Scientist: This site on a class I SAM-dependent methyltransferase from Rathayibacter mixes strand backbone, which needs hydrogen-bond partners, with greasy side chains and scattered charges. How does a 68-residue minibinder satisfy them all?

The target is: MPEFVASAQTRFPYASFRVGSLLELDADFDALGGILAWYSLIHLAPAELLGAITALSTRLRPGGSLLLGFFEGPRTEVFAHAVTPAWFHPLETLRLLAEEARLDVTHTARRSIPGARDHGELIAVRR

The starting binder is: MKKNKVLIAVNLYSKEIKELRKAFRRLSKHSNEPLEVENVTISVAPIDPTPKEGDLEELIEIFEELLK

Here is the predicted structure of the unmutated complex.
Amino acid sequence: MPEFVASAQTRFPYASFRVGSLLELDADFDALGGILAWYSLIHLAPAELLGAITALSTRLRPGGSLLLGFFEGPRTEVFAHAVTPAWFHPLETLRLLAEEARLDVTHTARRSIPGARDHGELIAVRR
Amino acid sequence: MKKNKVLIAVNLYSKEIKELRKAFRRLSKHSNEPLEVENVTISVAPIDPTPKEGDLEELIEIFEELLK
């Protein structure tokens, strides 16, 4: 990863690149207009999800938007993924967690392709 | 002052990263104002994996398309 970050920093000087957790963001990242969490929460245990979504919500300005991409299933369930386990979540479970984190869900989608894992997406706006 | 900064967080070992540009466009459509990427955070697994040859070039291409 250091090689990628170094190359990306050179190639794209108008954005910063880092390796790390969303839960350990620099304090300077606040009042954001948007957060795109693209399959970046899938390794969190279910008990950690609300805290994580709440932390992201506090980084947004009021009216800012969060997009979550995730694996969707009929129940919260662990599965083997790449180098560490990940979790399926019902879309409605994540909608309720987002709403508890002061986010109004404005868009949801499911994608099902035979022979592949199901996927979910939601977009929510901070109150 | 610009209030339209975006943080993007991706999973290195998720193949869904190939669809990142489309996801960003969906987020942008839901915003009333243009969005500008300020930070990209790469989430890593708790185990320190060794990238395969070519993974870095593919990631660069994804971000070239996303960031221009």

Colleague: Its two strands pair with target backbone, while its two helices cover hydrophobic side chains. Every structure and outcome here comes from a prediction model, not a measurement. Each trial is compared with the template, the best design so far.

Scientist: What do the binder mutations A23L and L67I do to affinity?

Colleague: They lower predicted affinity sharply. A23 in the first helix lies against target L36 and W38, and binder L67 in the second meets target F12 and F17. The variant has no reliable placement, so crowding at position 23 is only a guess.

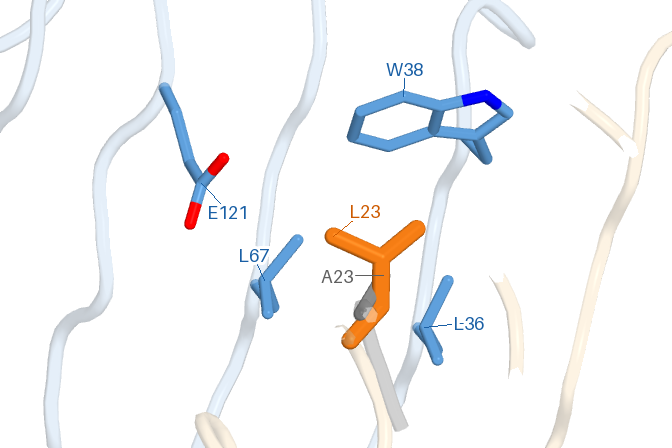
Binder A23L near target L36, W38, L67 and E121, with the old side chain gray, the new one orange and target residues blue. Throughout, dashed lines are the polar contacts of just the one model drawn; the text follows the consensus of the predictions, so the two can differ.

Scientist: Does the K3Y and L35V variant gain or lose affinity?

Colleague: Neither; predicted affinity is conserved. Both are loop positions. K3's backbone hydrogen bond to target R61 disappears, and neither new side chain finds a lasting partner. The template stays.

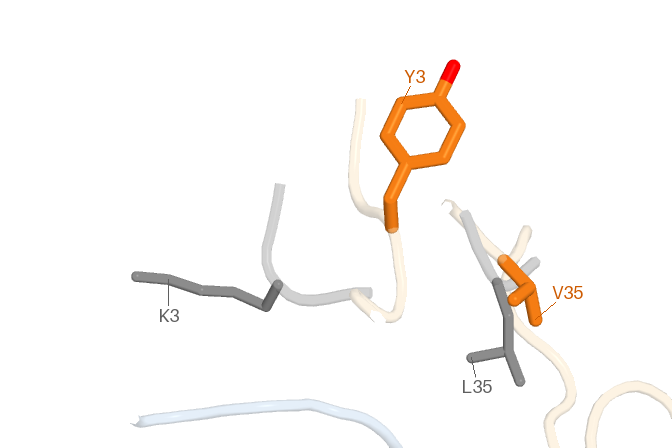
Binder K3Y and L35V, with the old binder overlaid on the new pose and no target residue close enough to draw.

Scientist: Does binding rise after F63D?

Colleague: No, it is predicted to fall. F63, in the second helix, nestles among target F4, F12 and F17. Aspartate makes no stable contact, probably because a short, charged group prefers water to these aromatic rings.

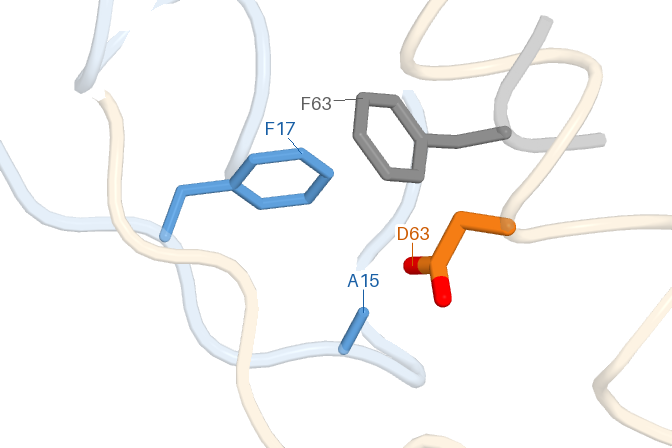
Binder F63D near target A15 and F17, with the old binder overlaid on the new pose.

Scientist: Would you keep V10K with E16H, or drop it?

Colleague: Drop it; modelled binding suffers. In the first strand, lysine reaches target W38, which valine only grazes. Loop residue H16 keeps glutamate's contacts with target W38, Y39 and F71 and adds a hydrogen bond to Y39. These contacts don't explain the loss.

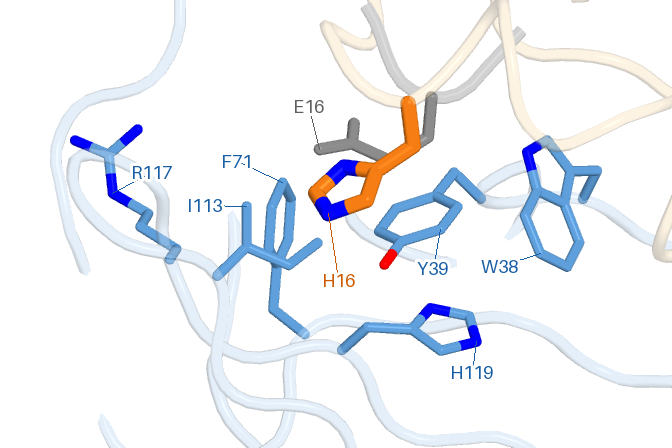
Binder E16H among target W38, Y39, F71, I113, R117 and H119.

Scientist: Is the V37Y and E64I variant going to bind worse?

Colleague: Yes, it is expected to. Isoleucine preserves the second helix's contact with target F12 but forfeits E64's salt bridge to target R11. Loop residue V37 skims target Y14 and A15, while tyrosine finds no partner. The lost charge pair is a plausible cause, though either mutation could matter.

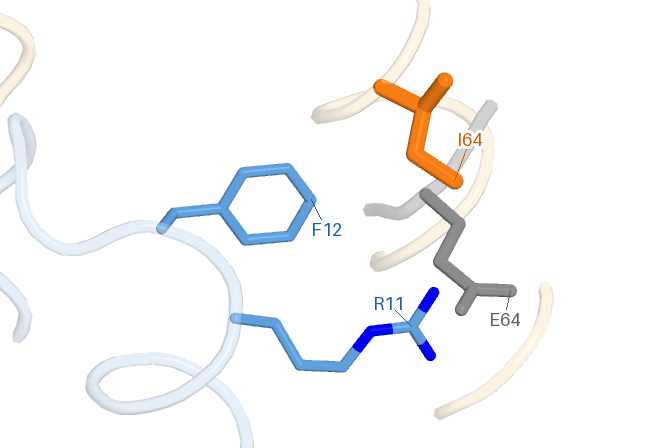
Binder E64I beside target R11 and F12.

Scientist: What do L20N and P46S do to affinity?

Colleague: They lower it in the prediction. L20 in the first helix covers target L36 and W38, whereas polar asparagine reaches only W38. Loop residue P46 rests on target T84, which serine merely brushes. Both give up nonpolar contact, which may account for the decline.

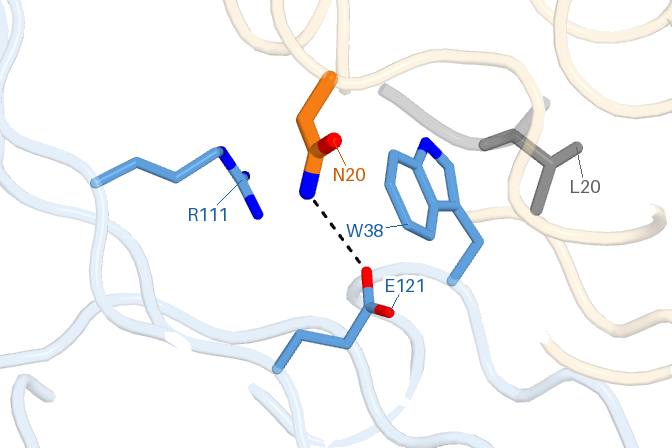
Binder L20N near target W38, R111 and E121, with the old binder overlaid on the new pose.

Scientist: Does S14W with H30L gain or lose affinity?

Colleague: Neither, by the prediction, so the template stands. Leucine takes over the first helix's contacts with target H107 and I123, suggesting histidine's polarity is dispensable there. Loop residue S14 grazes target Y39 and H81, and tryptophan settles against nothing on the target.

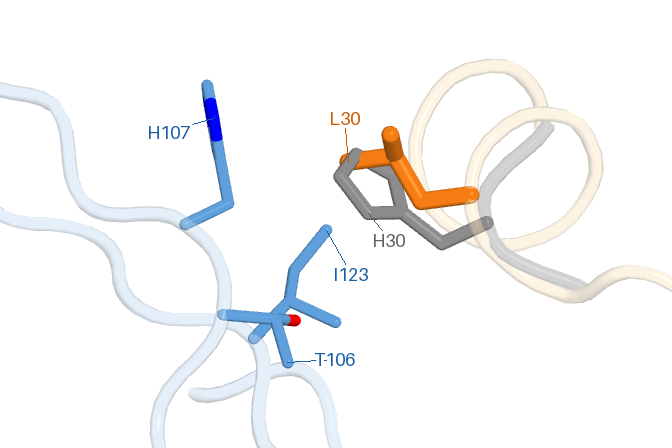
Binder H30L beside target T106, H107 and I123.

Scientist: Does binding rise after V37P?

Colleague: Yes, predicted binding rises, and this becomes the template. Valine's contact was marginal, and proline has no consistent one here. Elsewhere, binder L7 gains contact with target L22, F29 and L32, while binder E38 loses its backbone pairing with target S16. Proline restricts the backbone, so it may help indirectly by shaping the loop before the second strand.

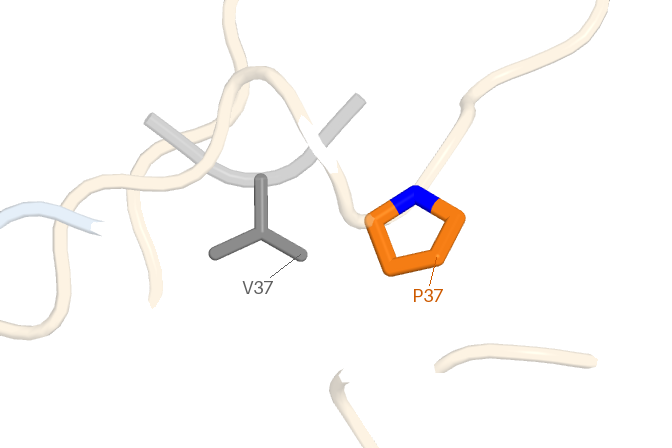
Binder V37P, with the old binder overlaid on the new pose and no target residue close enough to draw.

Scientist: Would you keep L12N with L27F?

Colleague: Keep it as the new template; computed binding improves. In the first helix, F27 retains leucine's contacts with target L36, S65 and L67 and extends to G34, I35 and L66. A broad ring plausibly covers this strand surface better. Loop residue N12 keeps target M1 but lets go of F4, while binder Y13 and K15 gain contact with target H81. The mutations arrive together, so neither can take sole credit.

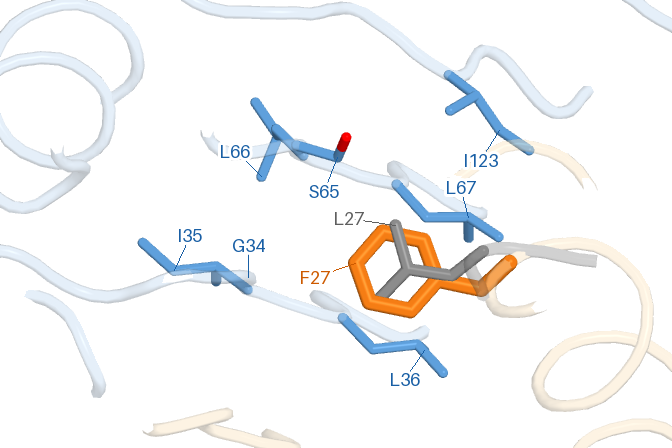
Binder L27F against target G34, I35, L36, S65, L66, L67 and I123.

Scientist: Is the E33L and V44I variant going to bind worse?

Colleague: No, it is predicted to bind better, and both mutations join the template. Loop residue L33 stays against target G33, although glutamate's salt bridge to target R61 is gone and binder K3's backbone now bonds to that arginine. In the second strand, I44 keeps valine's backbone bonds to target R18 and G20 and its contacts with M1 and F4. The extra carbon may fill that space better, but the contacts don't settle it.

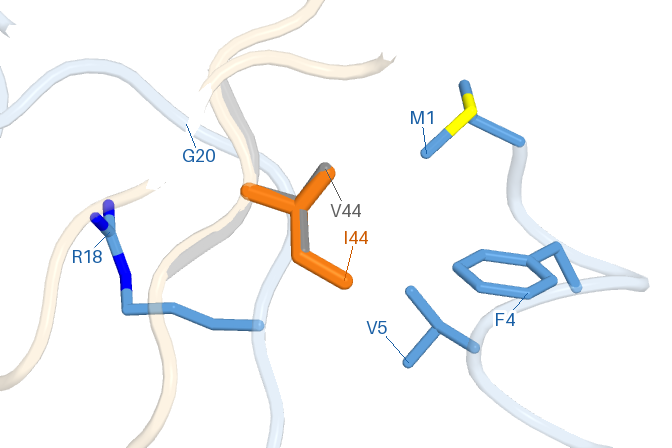
Binder V44I among target M1, F4, V5, R18 and G20.

Scientist: What does T41S do to affinity?

Colleague: Nothing meaningful; predicted affinity holds steady, and T41 stays. This second-strand threonine touches target S16, R18 and F29. Serine, lacking the methyl group, swaps those contacts for a hydrogen bond to S16, apparently an even trade.

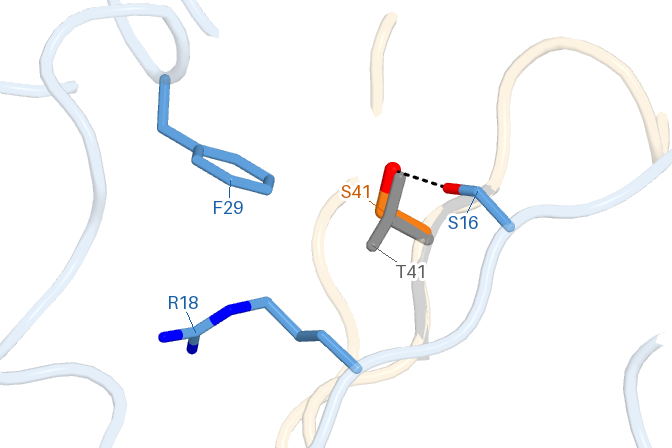
Binder T41S near target S16, R18 and F29.

Scientist: Does E38K with L56F gain or lose affinity?

Colleague: Neither; modelled affinity is conserved, and the template is unchanged. Loop residue K38 pairs with the backbone of target Y14, which glutamate hardly reaches. In the second helix, phenylalanine leans on target F4 just as leucine does, so the larger ring finds no new partner.

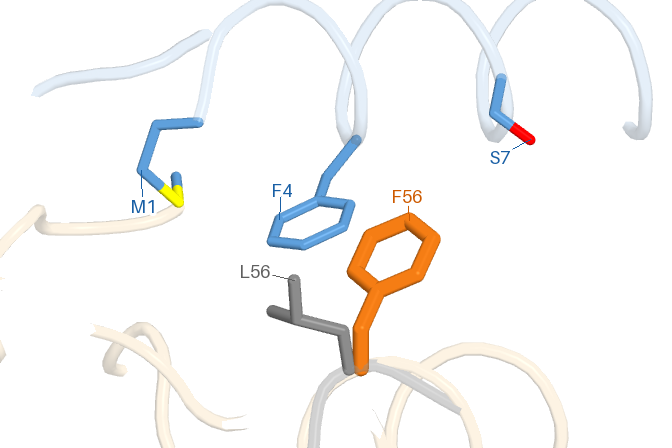
Binder L56F near target M1, F4 and S7.

Scientist: Does binding rise after L7Y?

Colleague: No, predicted binding falls steeply. L7, in the first strand, sits among target L25, F29 and L32. Tyrosine preserves the backbone bonds to target G34 and L36, reaches L22 and hydrogen-bonds to R18, but loses L32. Binder K15 and E16 also release target H81. I infer that the long, polar-tipped ring fits this greasy pocket poorly and disturbs the wider interface.

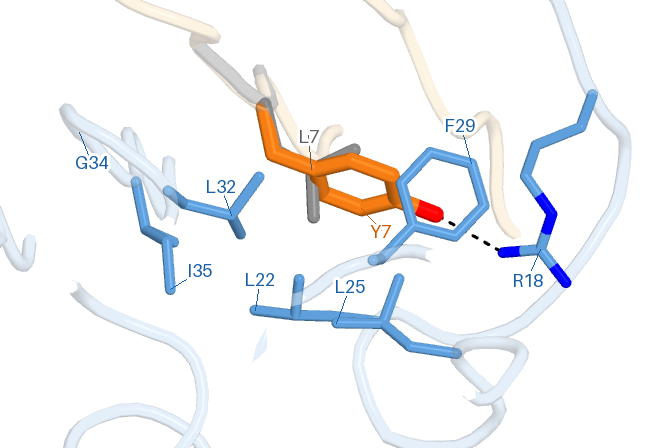
Binder L7Y among target R18, L22, L25, F29, L32, G34 and I35.

Scientist: Would you keep F63Y or drop it?

Colleague: Drop it; binding suffers in the model. Tyrosine holds on to target F17 but loses F4 and F12, and binder I44 and L59 also lose F4. As with aspartate, polarity seems unwelcome in this aromatic cluster, even a single added hydroxyl.

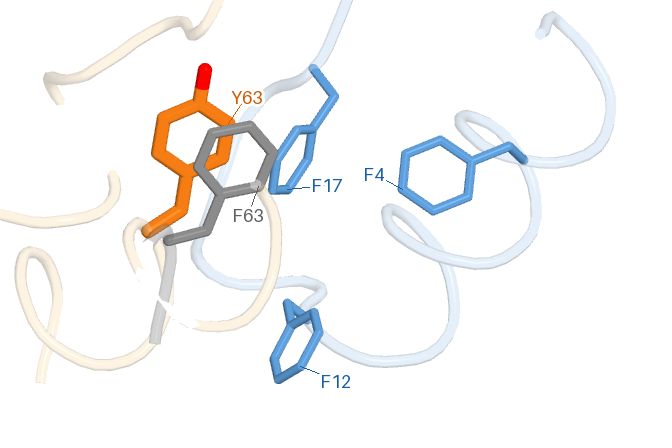
Binder F63Y beside target F4, F12 and F17.

Scientist: Is the A9F variant going to bind worse?

Colleague: No, about equally in the prediction, so A9 stays. In the first strand, both residues touch target L22 and pair with the backbone of L36 and W38. The ring also reaches target S21, L25, I35 and L56, but a backbone hydrogen bond to target S40 is lost. The gains and costs may cancel.

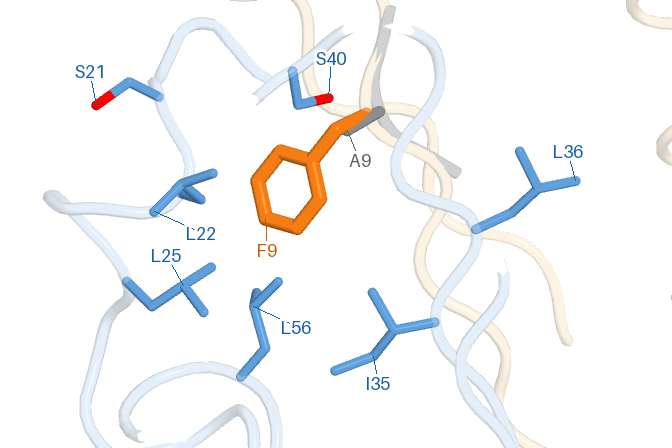
Binder A9F among target S21, L22, L25, I35, L36, S40 and L56.

Scientist: What do I44T and F63K do to affinity?

Colleague: They lower predicted affinity greatly. Threonine loses isoleucine's contacts with target M1 and F4 and its backbone pairing with G20, keeping only R18. Lysine abandons target F4, F12 and F17 for A15. Both remove hydrophobic cover from F4, a likely cost, though their shares can't be separated.

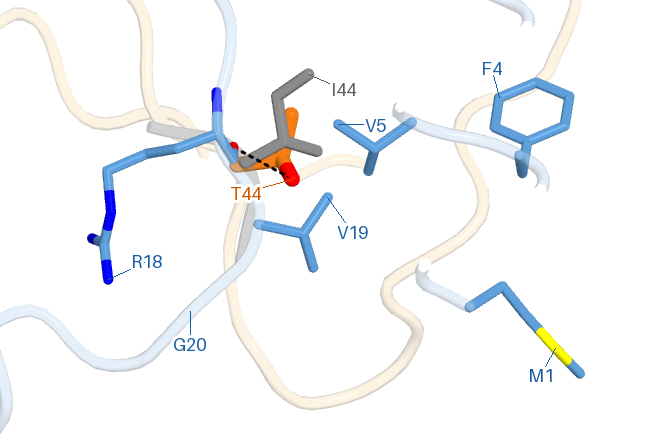
Binder I44T near target M1, F4, V5, R18, V19 and G20.

Scientist: Does L33I with I47E gain or lose affinity?

Colleague: It loses a great deal of predicted affinity. Position 33 still touches target G33, though binder K3 loses its bond to target R61. Loop residue I47 rests against target H43, whereas glutamate only brushes V83, and binder Y13's hydrogen bond to H43 disappears too. Charge at 47 may disrupt that patch, but the different branching at 33 could also contribute.

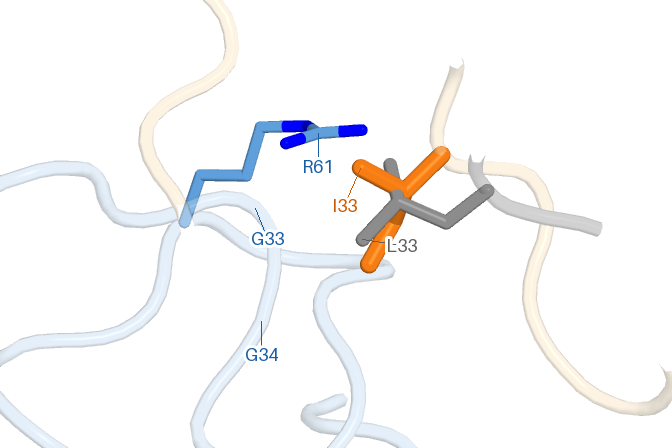
Binder L33I near target G33, G34 and R61.

Scientist: Does binding rise after N12L and Y13F?

Colleague: No, computed binding drops heavily. Leucine regains target F4 alongside M1. Phenylalanine keeps target H81 and A82 and adds V83, but cannot make tyrosine's hydrogen bond to H43. Binder K15 and E16 lose H81 as well. This loop seems to rely on polar groups, though the pair doesn't reveal which matters more.

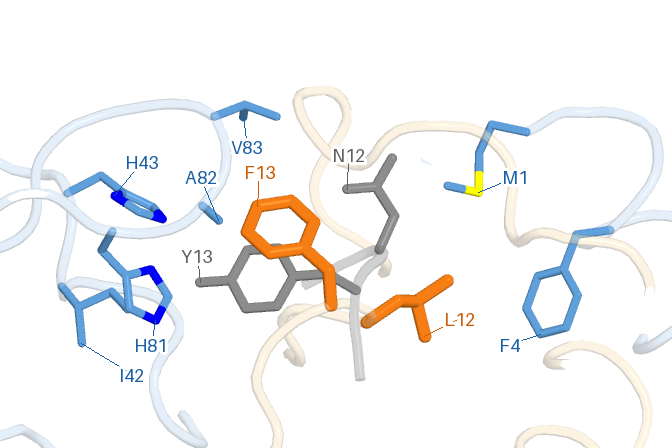
Binder Y13F and N12L near target M1, F4, I42, H43, H81, A82 and V83.

Scientist: Would you keep P51V or drop it?

Colleague: Drop it; predicted binding suffers badly. P51, in the loop before the second helix, lies against target M1, and valine loses that contact. Binder E57 gains a salt bridge to target R11, yet this doesn't compensate. Proline may both cover the methionine and hold the loop in shape.

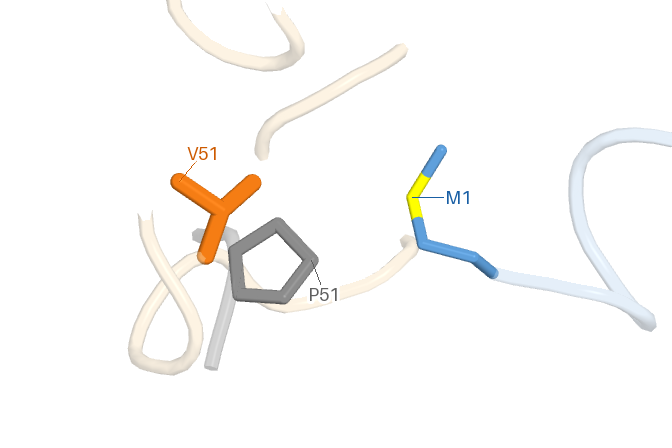
Binder P51V beside target M1.

Scientist: Which design comes out best overall?

Colleague: The template carrying V37P, L12N, L27F, E33L and V44I. It is predicted to bind far better than the start, with a confidently modelled interface.

Its sequence is: MKKNKVLIAVNNYSKEIKELRKAFRRFSKHSNLPLEPENVTISIAPIDPTPKEGDLEELIEIFEELLK

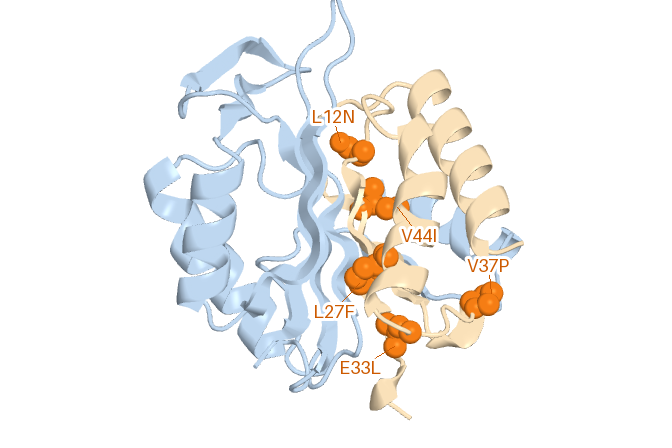
The whole final complex, with the target pale blue, the binder pale orange and side chains that differ from the start as orange spheres.

Scientist: So what does this target want from a binder?

Colleague: The predictions favor backbone pairing on two fronts: binder K5, L7 and A9 with target G33, G34, L36 and W38, and binder V40, I42 and I44 with target S16, R18 and G20. Around those strands they favor fitted hydrophobic side chains, with leucine at binder position 7 and phenylalanine at 63, among target F4, F12 and F17. Proline is preferred at binder positions 37 and 51.

On evidence from paired mutations, they also favor binder F27 and L20 over target L36, I44 against target M1 and F4, I47 against target H43, and L33 beside target G33. The polar groups worth retaining are binder N12, the Y13 hydroxyl that bonds to target H43, and E64 opposite target R11. Binder positions 9, 30, 41 and 56 look more forgiving.

The predictions argue against tyrosine at 7, charge or a hydroxyl at 63, and, less certainly, polar replacements at 20, 44 and 47. They also warn against adding bulk just to touch more of the target, since extra contacts can leave predicted binding flat or worse.